Q: What surface of the target does the binder cover?

A: The target is a bacterial DUF2283 domain-containing protein, and the site is a set of strands and adjoining loops that mixes acidic, polar and hydrophobic side chains. All structures and binding effects here are predictions, not experimental findings.

Q: The binder is a nanobody, and numbering runs sequentially along each chain.

The target is: MAEMTLPRALIAPLLAVPARHFWIDYDEQADVLYISFRKPQQANDSVMEEEDFIYHYHDSEVVGITVLNASTKS

The starting design is: QVQLQESGGGLVQAGGSLRLSCAASGRTSNIFGMGWFRQAPGKEREFVAAVSTSDGSTYNADSVKGRFTISRDNAKNTVSLQMNSLKPEDTAVYYCAAGAPAPRNEEYVDYWGQGTQVTVSS

The predicted pose of the binder on its target:
Amino acid sequence: MAEMTLPRALIAPLLAVPARHFWIDYDEQADVLYISFRKPQQANDSVMEEEDFIYHYHDSEVVGITVLNASTKS
Amino acid sequence: QVQLQESGGGLVQAGGSLRLSCAASGRTSNIFGMGWFRQAPGKEREFVAAVSTSDGSTYNADSVKGRFTISRDNAKNTVSLQMNSLKPEDTAVYYCAAGAPAPRNEEYVDYWGQGTQVTVSS
């Protein structure tokens, strides 16, 4: 039985994100990864800033990121 | 801001058909998917169907699979829900939803319509 562990290589990138909280929701059927930096997001503007990456803003603050085709980004 | 306008609701006999439409206007560049949720009296709002604006993929709730078909008018930012073989348990207020590419969870819906009543009589 595989144990739940966190790859060590993930730690430094996570600490580089200027957010204190992460809520992560993966829709496996659609292959969409939702990352929120606060809940509720209360986004008032959402923009696809690069292919498959949608940034959600409240005013000028990024409150979440949605990743399309998430399984192909590794 | 995005505005969503539903149409096509009403009363229909069990076994019948009904077609809902929803048109989006305003800053539609902020919309990555459109779809439908419904809420029956005393129940939580539940996902019905969605279509992605990027690749046209469609998603249906198990309870309506084979009976409901979502489609998108590629020119008009409009989605339609063709509802066939209607049952009394399909009675609900149907809400147009827009936002995430596959908004199966209402937390990822950015914009809602006012809702349109669908009543299926036996």

Would S54K, in CDR2, be expected to mature affinity?

A: No, predicted affinity stays flat, so the starting design stays. Neither it nor the variant has a reliable pose, leaving no contacts to interpret.

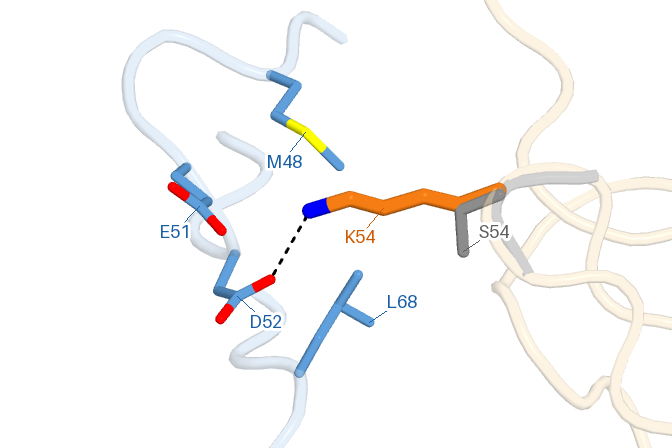
S54K near the target's M48, E51, D52 and L68, with the old side chain gray, the new one orange and target residues blue. Each close-up shows one of several predicted models, with close polar atoms joined by dashes; the description keeps to bonds found in a majority of the models.

Q: Does R104K, in CDR3, make a better or a worse binder?

A: Neither; it is predicted to be comparable and is not kept. The lysine forms a salt bridge with the target's D27 and a hydrogen bond to Q29. The arginine's placement is uncertain, but both carry a positive charge.

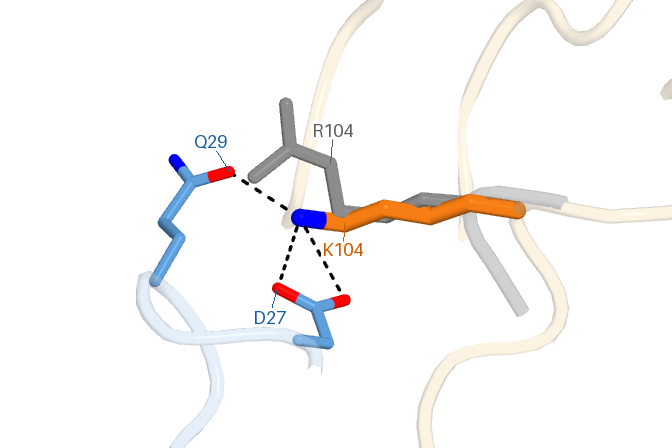
R104K with the target's D27 and Q29.

Q: Would P101I, in CDR3, strengthen the binder's grip?

A: No, it weakens the predicted grip. Losing proline may loosen the loop, but neither pose is dependable enough to explain the result.

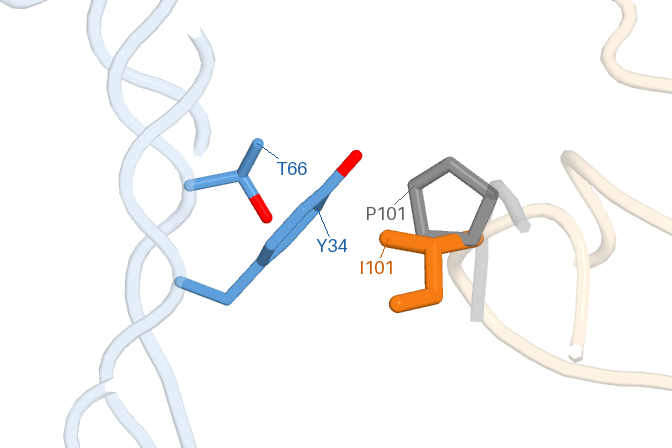
P101I with the target's Y34 and T66, the old binder overlaid on the new pose.

Q: Up, down or flat: how does Y108M, in CDR3, affect binding?

A: Down, by prediction. A flexible chain replaces an aromatic ring, and with the pose still unsettled, no contact accounts for the drop.

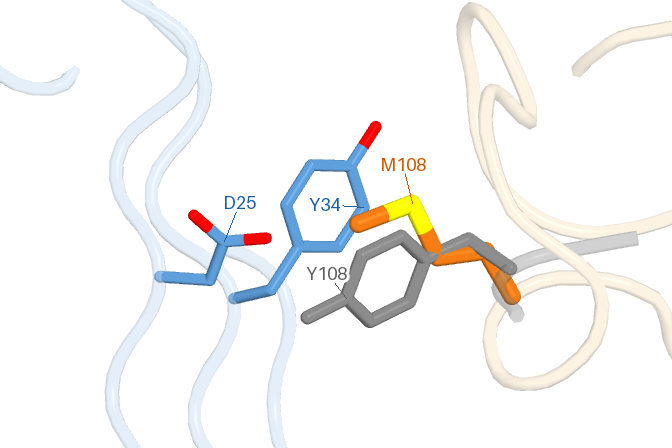
Y108M with the target's D25 and Y34.

Q: Is binding stronger or weaker with Y108W?

A: Stronger in the predictions, making this the best design so far. Where the tyrosine had no trustworthy placement, tryptophan lies against the target's D25, Y34 and S36 and hydrogen bonds to D25. Given methionine's result, a broad ring with a hydrogen bond donor seems to suit these strands.

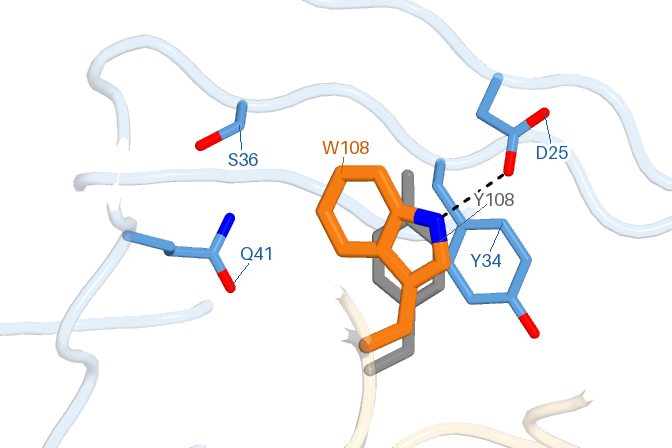
Y108W with the target's D25, Y34, S36 and Q41.

Q: With W108 in place, does S54K make the binder stickier?

A: No, it is predicted to be about equally sticky and is not kept. Serine only grazes the target's L68, while lysine rests on M48 and forms a salt bridge with D52. An exposed charge pair may barely repay the cost of shedding water.

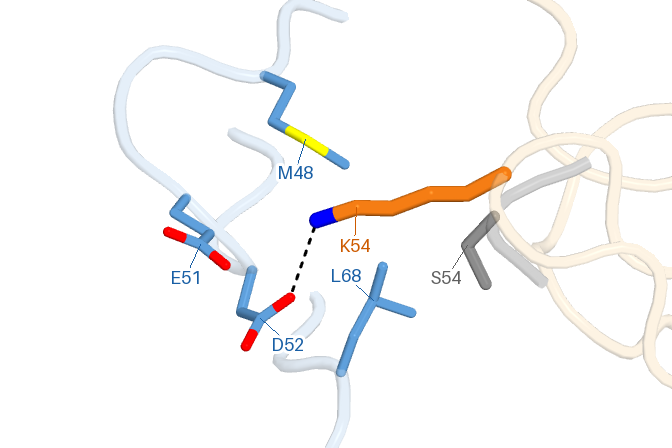
S54K with the target's M48, E51, D52 and L68.

Q: Would S54K/A100P count as affinity-maturing?

A: Yes, predicted affinity matures, and both changes carry forward. K54 again pairs with the target's D52, and the binder's E107 now touches the target's K39. In CDR3, P100 sits on the target's Y34 as alanine did. Since S54K alone was flat, the proline probably matters, perhaps by stiffening the loop, though it may depend on the lysine.

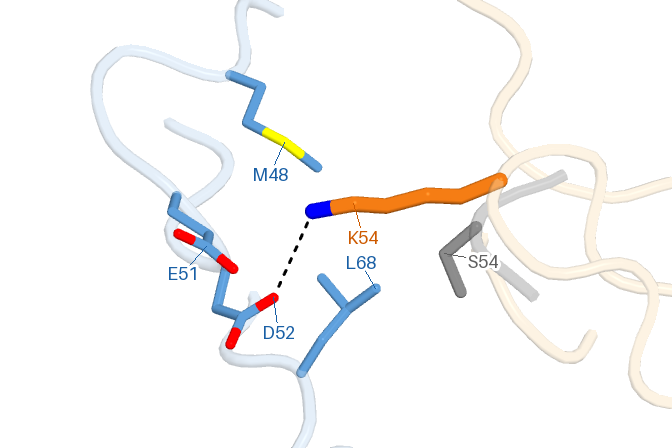
S54K, one of the two changes, with the target's M48, E51, D52 and L68.

Q: Does R104H give a better or a worse binder?

A: A worse one, as modelled. Arginine forms a salt bridge with the target's D27 and a hydrogen bond to Q29. Histidine, shorter and mostly uncharged, hydrogen bonds to D27 but loses both the charge pairing and Q29, which likely explains the drop.

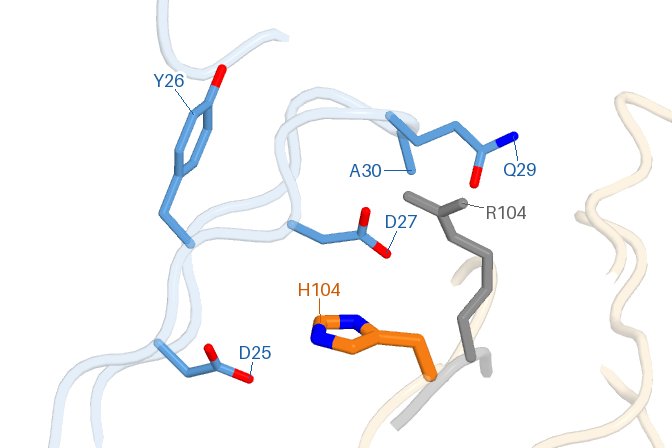
R104H with the target's D25, Y26, D27, Q29 and A30.

Q: Would A102V/R104K tighten the grip?

A: No, predicted binding stays roughly where it was, and neither change is kept. V102, in CDR3, preserves alanine's backbone hydrogen bond to the target's Y34 and adds contact with A30. K104 retains the bonds to the target's D27 and Q29, consistent with charge being what counts. Elsewhere, small packing gains accompany the loss of binder E107's contact with target K39.

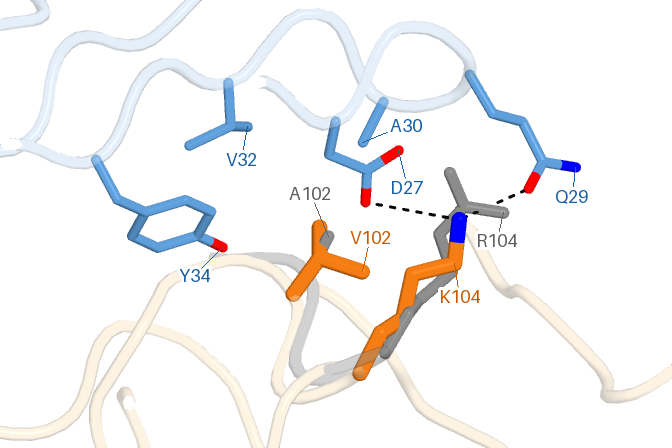
A102V/R104K with the target's D27, Q29, A30, V32 and Y34.

Q: Does D110Q, in CDR3, send binding up, down or leave it flat?

A: Up, in the predictions, and it joins the best design so far. Aspartate had no lasting contact, whereas glutamine hydrogen bonds to the target's S46. The binder's N30 also gains a hydrogen bond to the target's D45. Removing a negative charge near an acidic surface may help too.

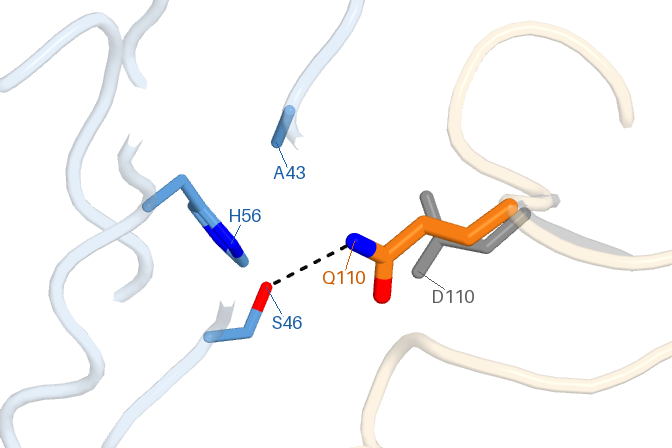
D110Q with the target's A43, S46 and H56.

Q: Stronger or weaker with N30I, in CDR1?

A: Weaker, by prediction. Asparagine hydrogen bonds to the target's D45 and the backbone of S46. Isoleucine can make neither bond and merely leans on S46, so this spot appears to want a polar group.

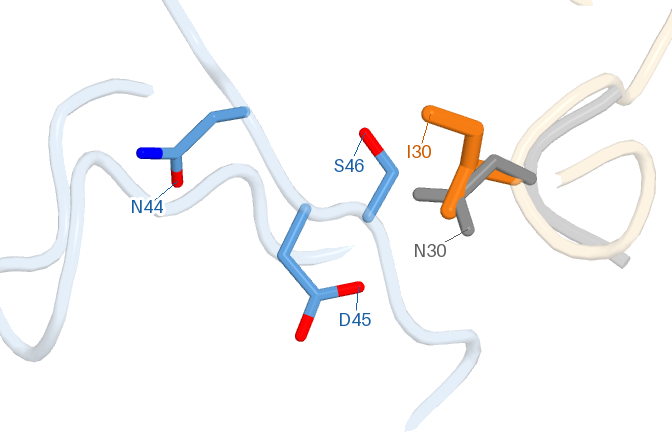
N30I with the target's N44, D45 and S46.

Q: Does R104Y make the binder stickier?

A: No, it is predicted to be far less sticky. Tyrosine still touches the target's D27 and Q29, but without the salt bridge or hydrogen bond. The binder's N30 also loses its bond to the target's D45, and P101 comes off the target's I54. Bulk apparently cannot replace charge.

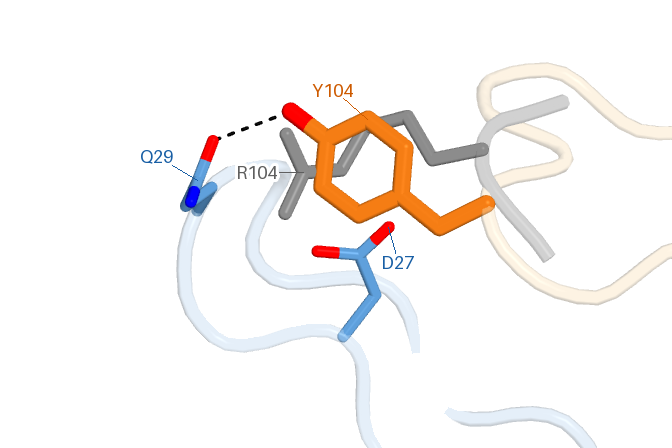
R104Y with the target's D27 and Q29.

Q: Would P103L, in CDR3, mature affinity?

A: Yes, computed affinity improves, and the change is kept. Proline had no steady contact and leucine only brushes the target's Y34, so the benefit may come from the loop resettling. The binder's P100 gains contact with target T66, P101 a backbone hydrogen bond to target Y34, and Q110 a hydrogen bond to target H56. Meanwhile, P101 leaves the target's V32 and T66, and binder E107 loses a salt bridge to target K39.

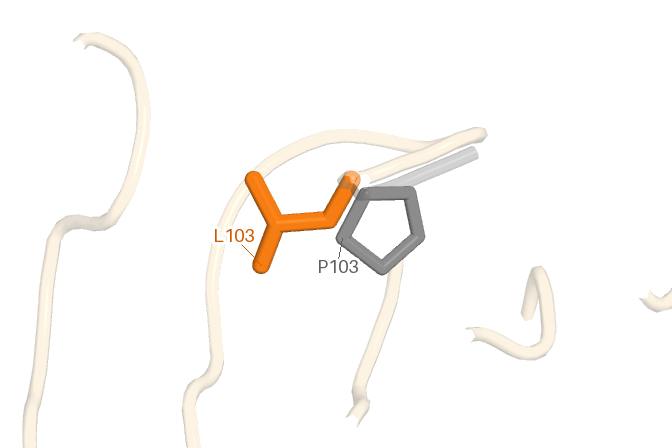
P103L, with no target residue close enough to be drawn.

Q: Is P100N/P101A a better or a worse binder?

A: Worse, according to the predictions. N100 keeps the packing on the target's Y34 and T66 and adds hydrogen bonds to H56 and T66. A101 touches the target's V32 but gives up proline's contacts with I54 and L68 and its backbone bond to Y34. Lost packing or rigidity could outweigh the new bonds, but the two changes cannot be separated.

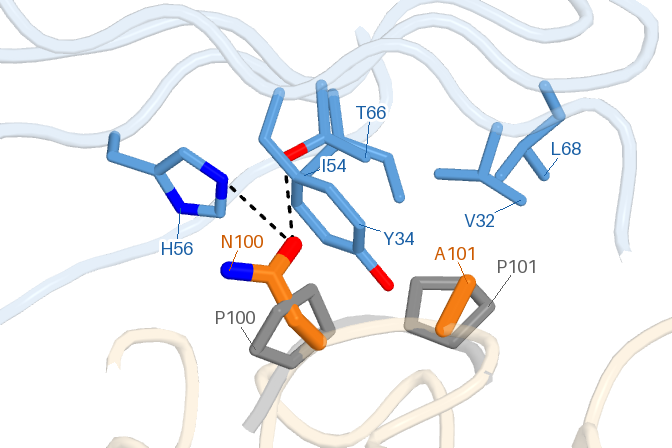
P100N/P101A with the target's V32, Y34, I54, H56, T66 and L68.

Q: Would N30I/P101A strengthen the grip?

A: No, the modelled grip weakens. I30 trades the hydrogen bond to the target's D45 for contact with S46. A101 shifts from the target's I54 and L68 to V32 and Y34, and the backbone bonds from binder positions 101 and 102 to Y34 disappear. N30I was already unfavorable alone, so alanine's share is unclear.

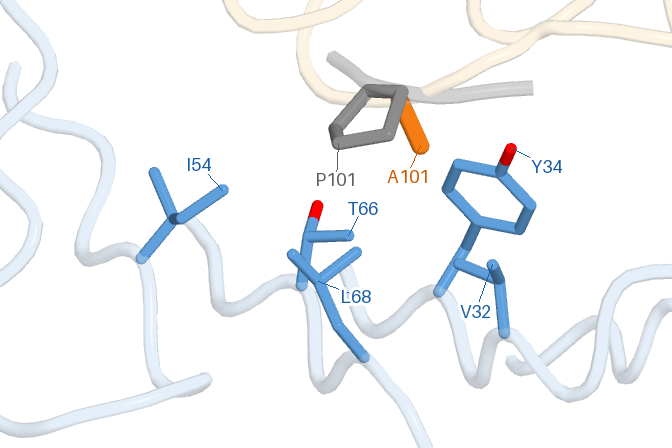
P101A, one of the two changes, with the target's V32, Y34, I54, T66 and L68.

Q: Up, down or flat for R104H, now that Q110 and L103 are present?

A: Far down, by prediction. Histidine hydrogen bonds to the target's D25 and D27 and touches Y34, but arginine's salt bridge to D27 and bond to Q29 are gone, and the binder's P101 leaves the target's I54. A restored salt bridge between binder E107 and target K39 does not appear to compensate.

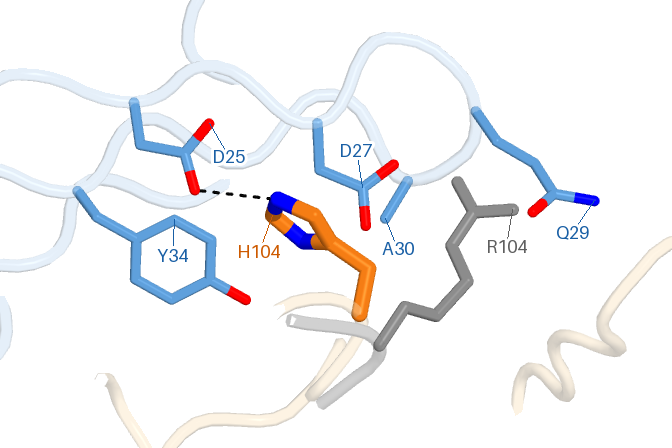
R104H with the target's D25, D27, Q29, A30 and Y34.

Q: And is N30I/R104H stronger or weaker?

A: Much weaker in the predictions. I30 touches the target's D45 without hydrogen bonding, while H104 swaps the D27 salt bridge for a hydrogen bond and loses Q29. Each change was unfavorable alone, and together they likely weaken two separate polar anchors.

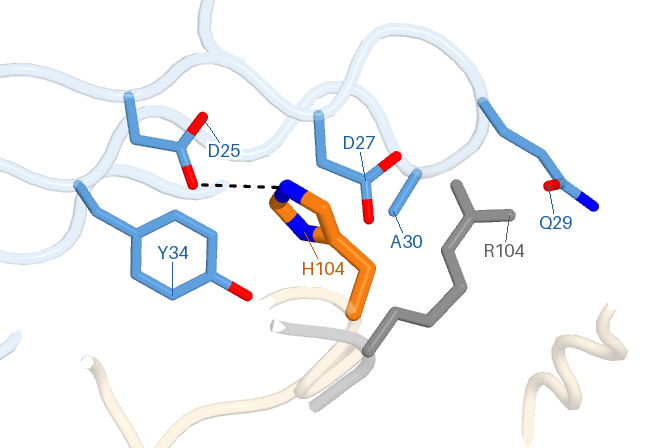
R104H, one of the two changes, with the target's D25, D27, Q29, A30 and Y34.

Q: Which design is best overall?

A: The one carrying S54K/A100P/P103L/Y108W/D110Q. It is predicted to bind far better than the start, with moderate confidence in its interface.

Its sequence is: QVQLQESGGGLVQAGGSLRLSCAASGRTSNIFGMGWFRQAPGKEREFVAAVSTKDGSTYNADSVKGRFTISRDNAKNTVSLQMNSLKPEDTAVYYCAAGPPALRNEEWVQYWGQGTQVTVSS

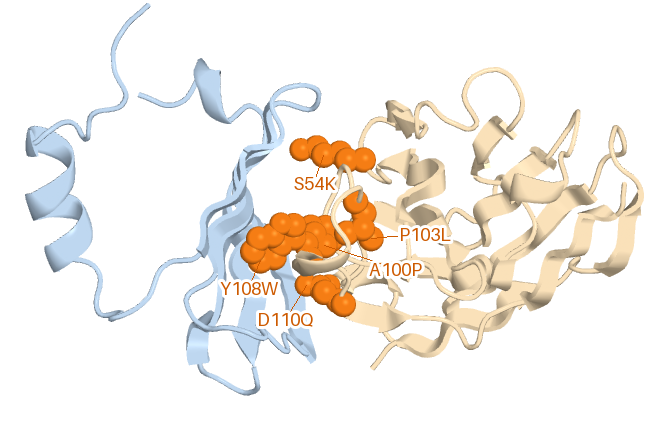
The final complex, with the target pale blue, the binder pale orange and side chains that differ from the start as orange spheres.

Q: What does this target want from a binder?

A: The predictions favor a long, positive side chain at binder position 104, facing the target's D27 and Q29, and tryptophan at 108, over D25, Y34 and S36. They favor prolines at 100 and 101, covering the target's Y34, T66, I54 and L68, with the backbone of 101 and 102 bonding to Y34. Neutral amides suit 30 and 110, reaching the target's D45 and its S46 and H56, respectively. Leucine is preferred to proline at 103, probably for loop shape, while lysine at 54 shows no benefit alone.

The binder's F32 also packs on the target's S46, V47, M48 and I54, its Y59 on A30, its R27 pairs with D45 and its N105 bonds to D25, though none of these was varied.

The predictions argue against histidine or tyrosine at 104, methionine at 108, isoleucine at 30, aspartate at 110 and replacing P101. Extra contacts do not seem to make up for losing the charge that faces the target's D27.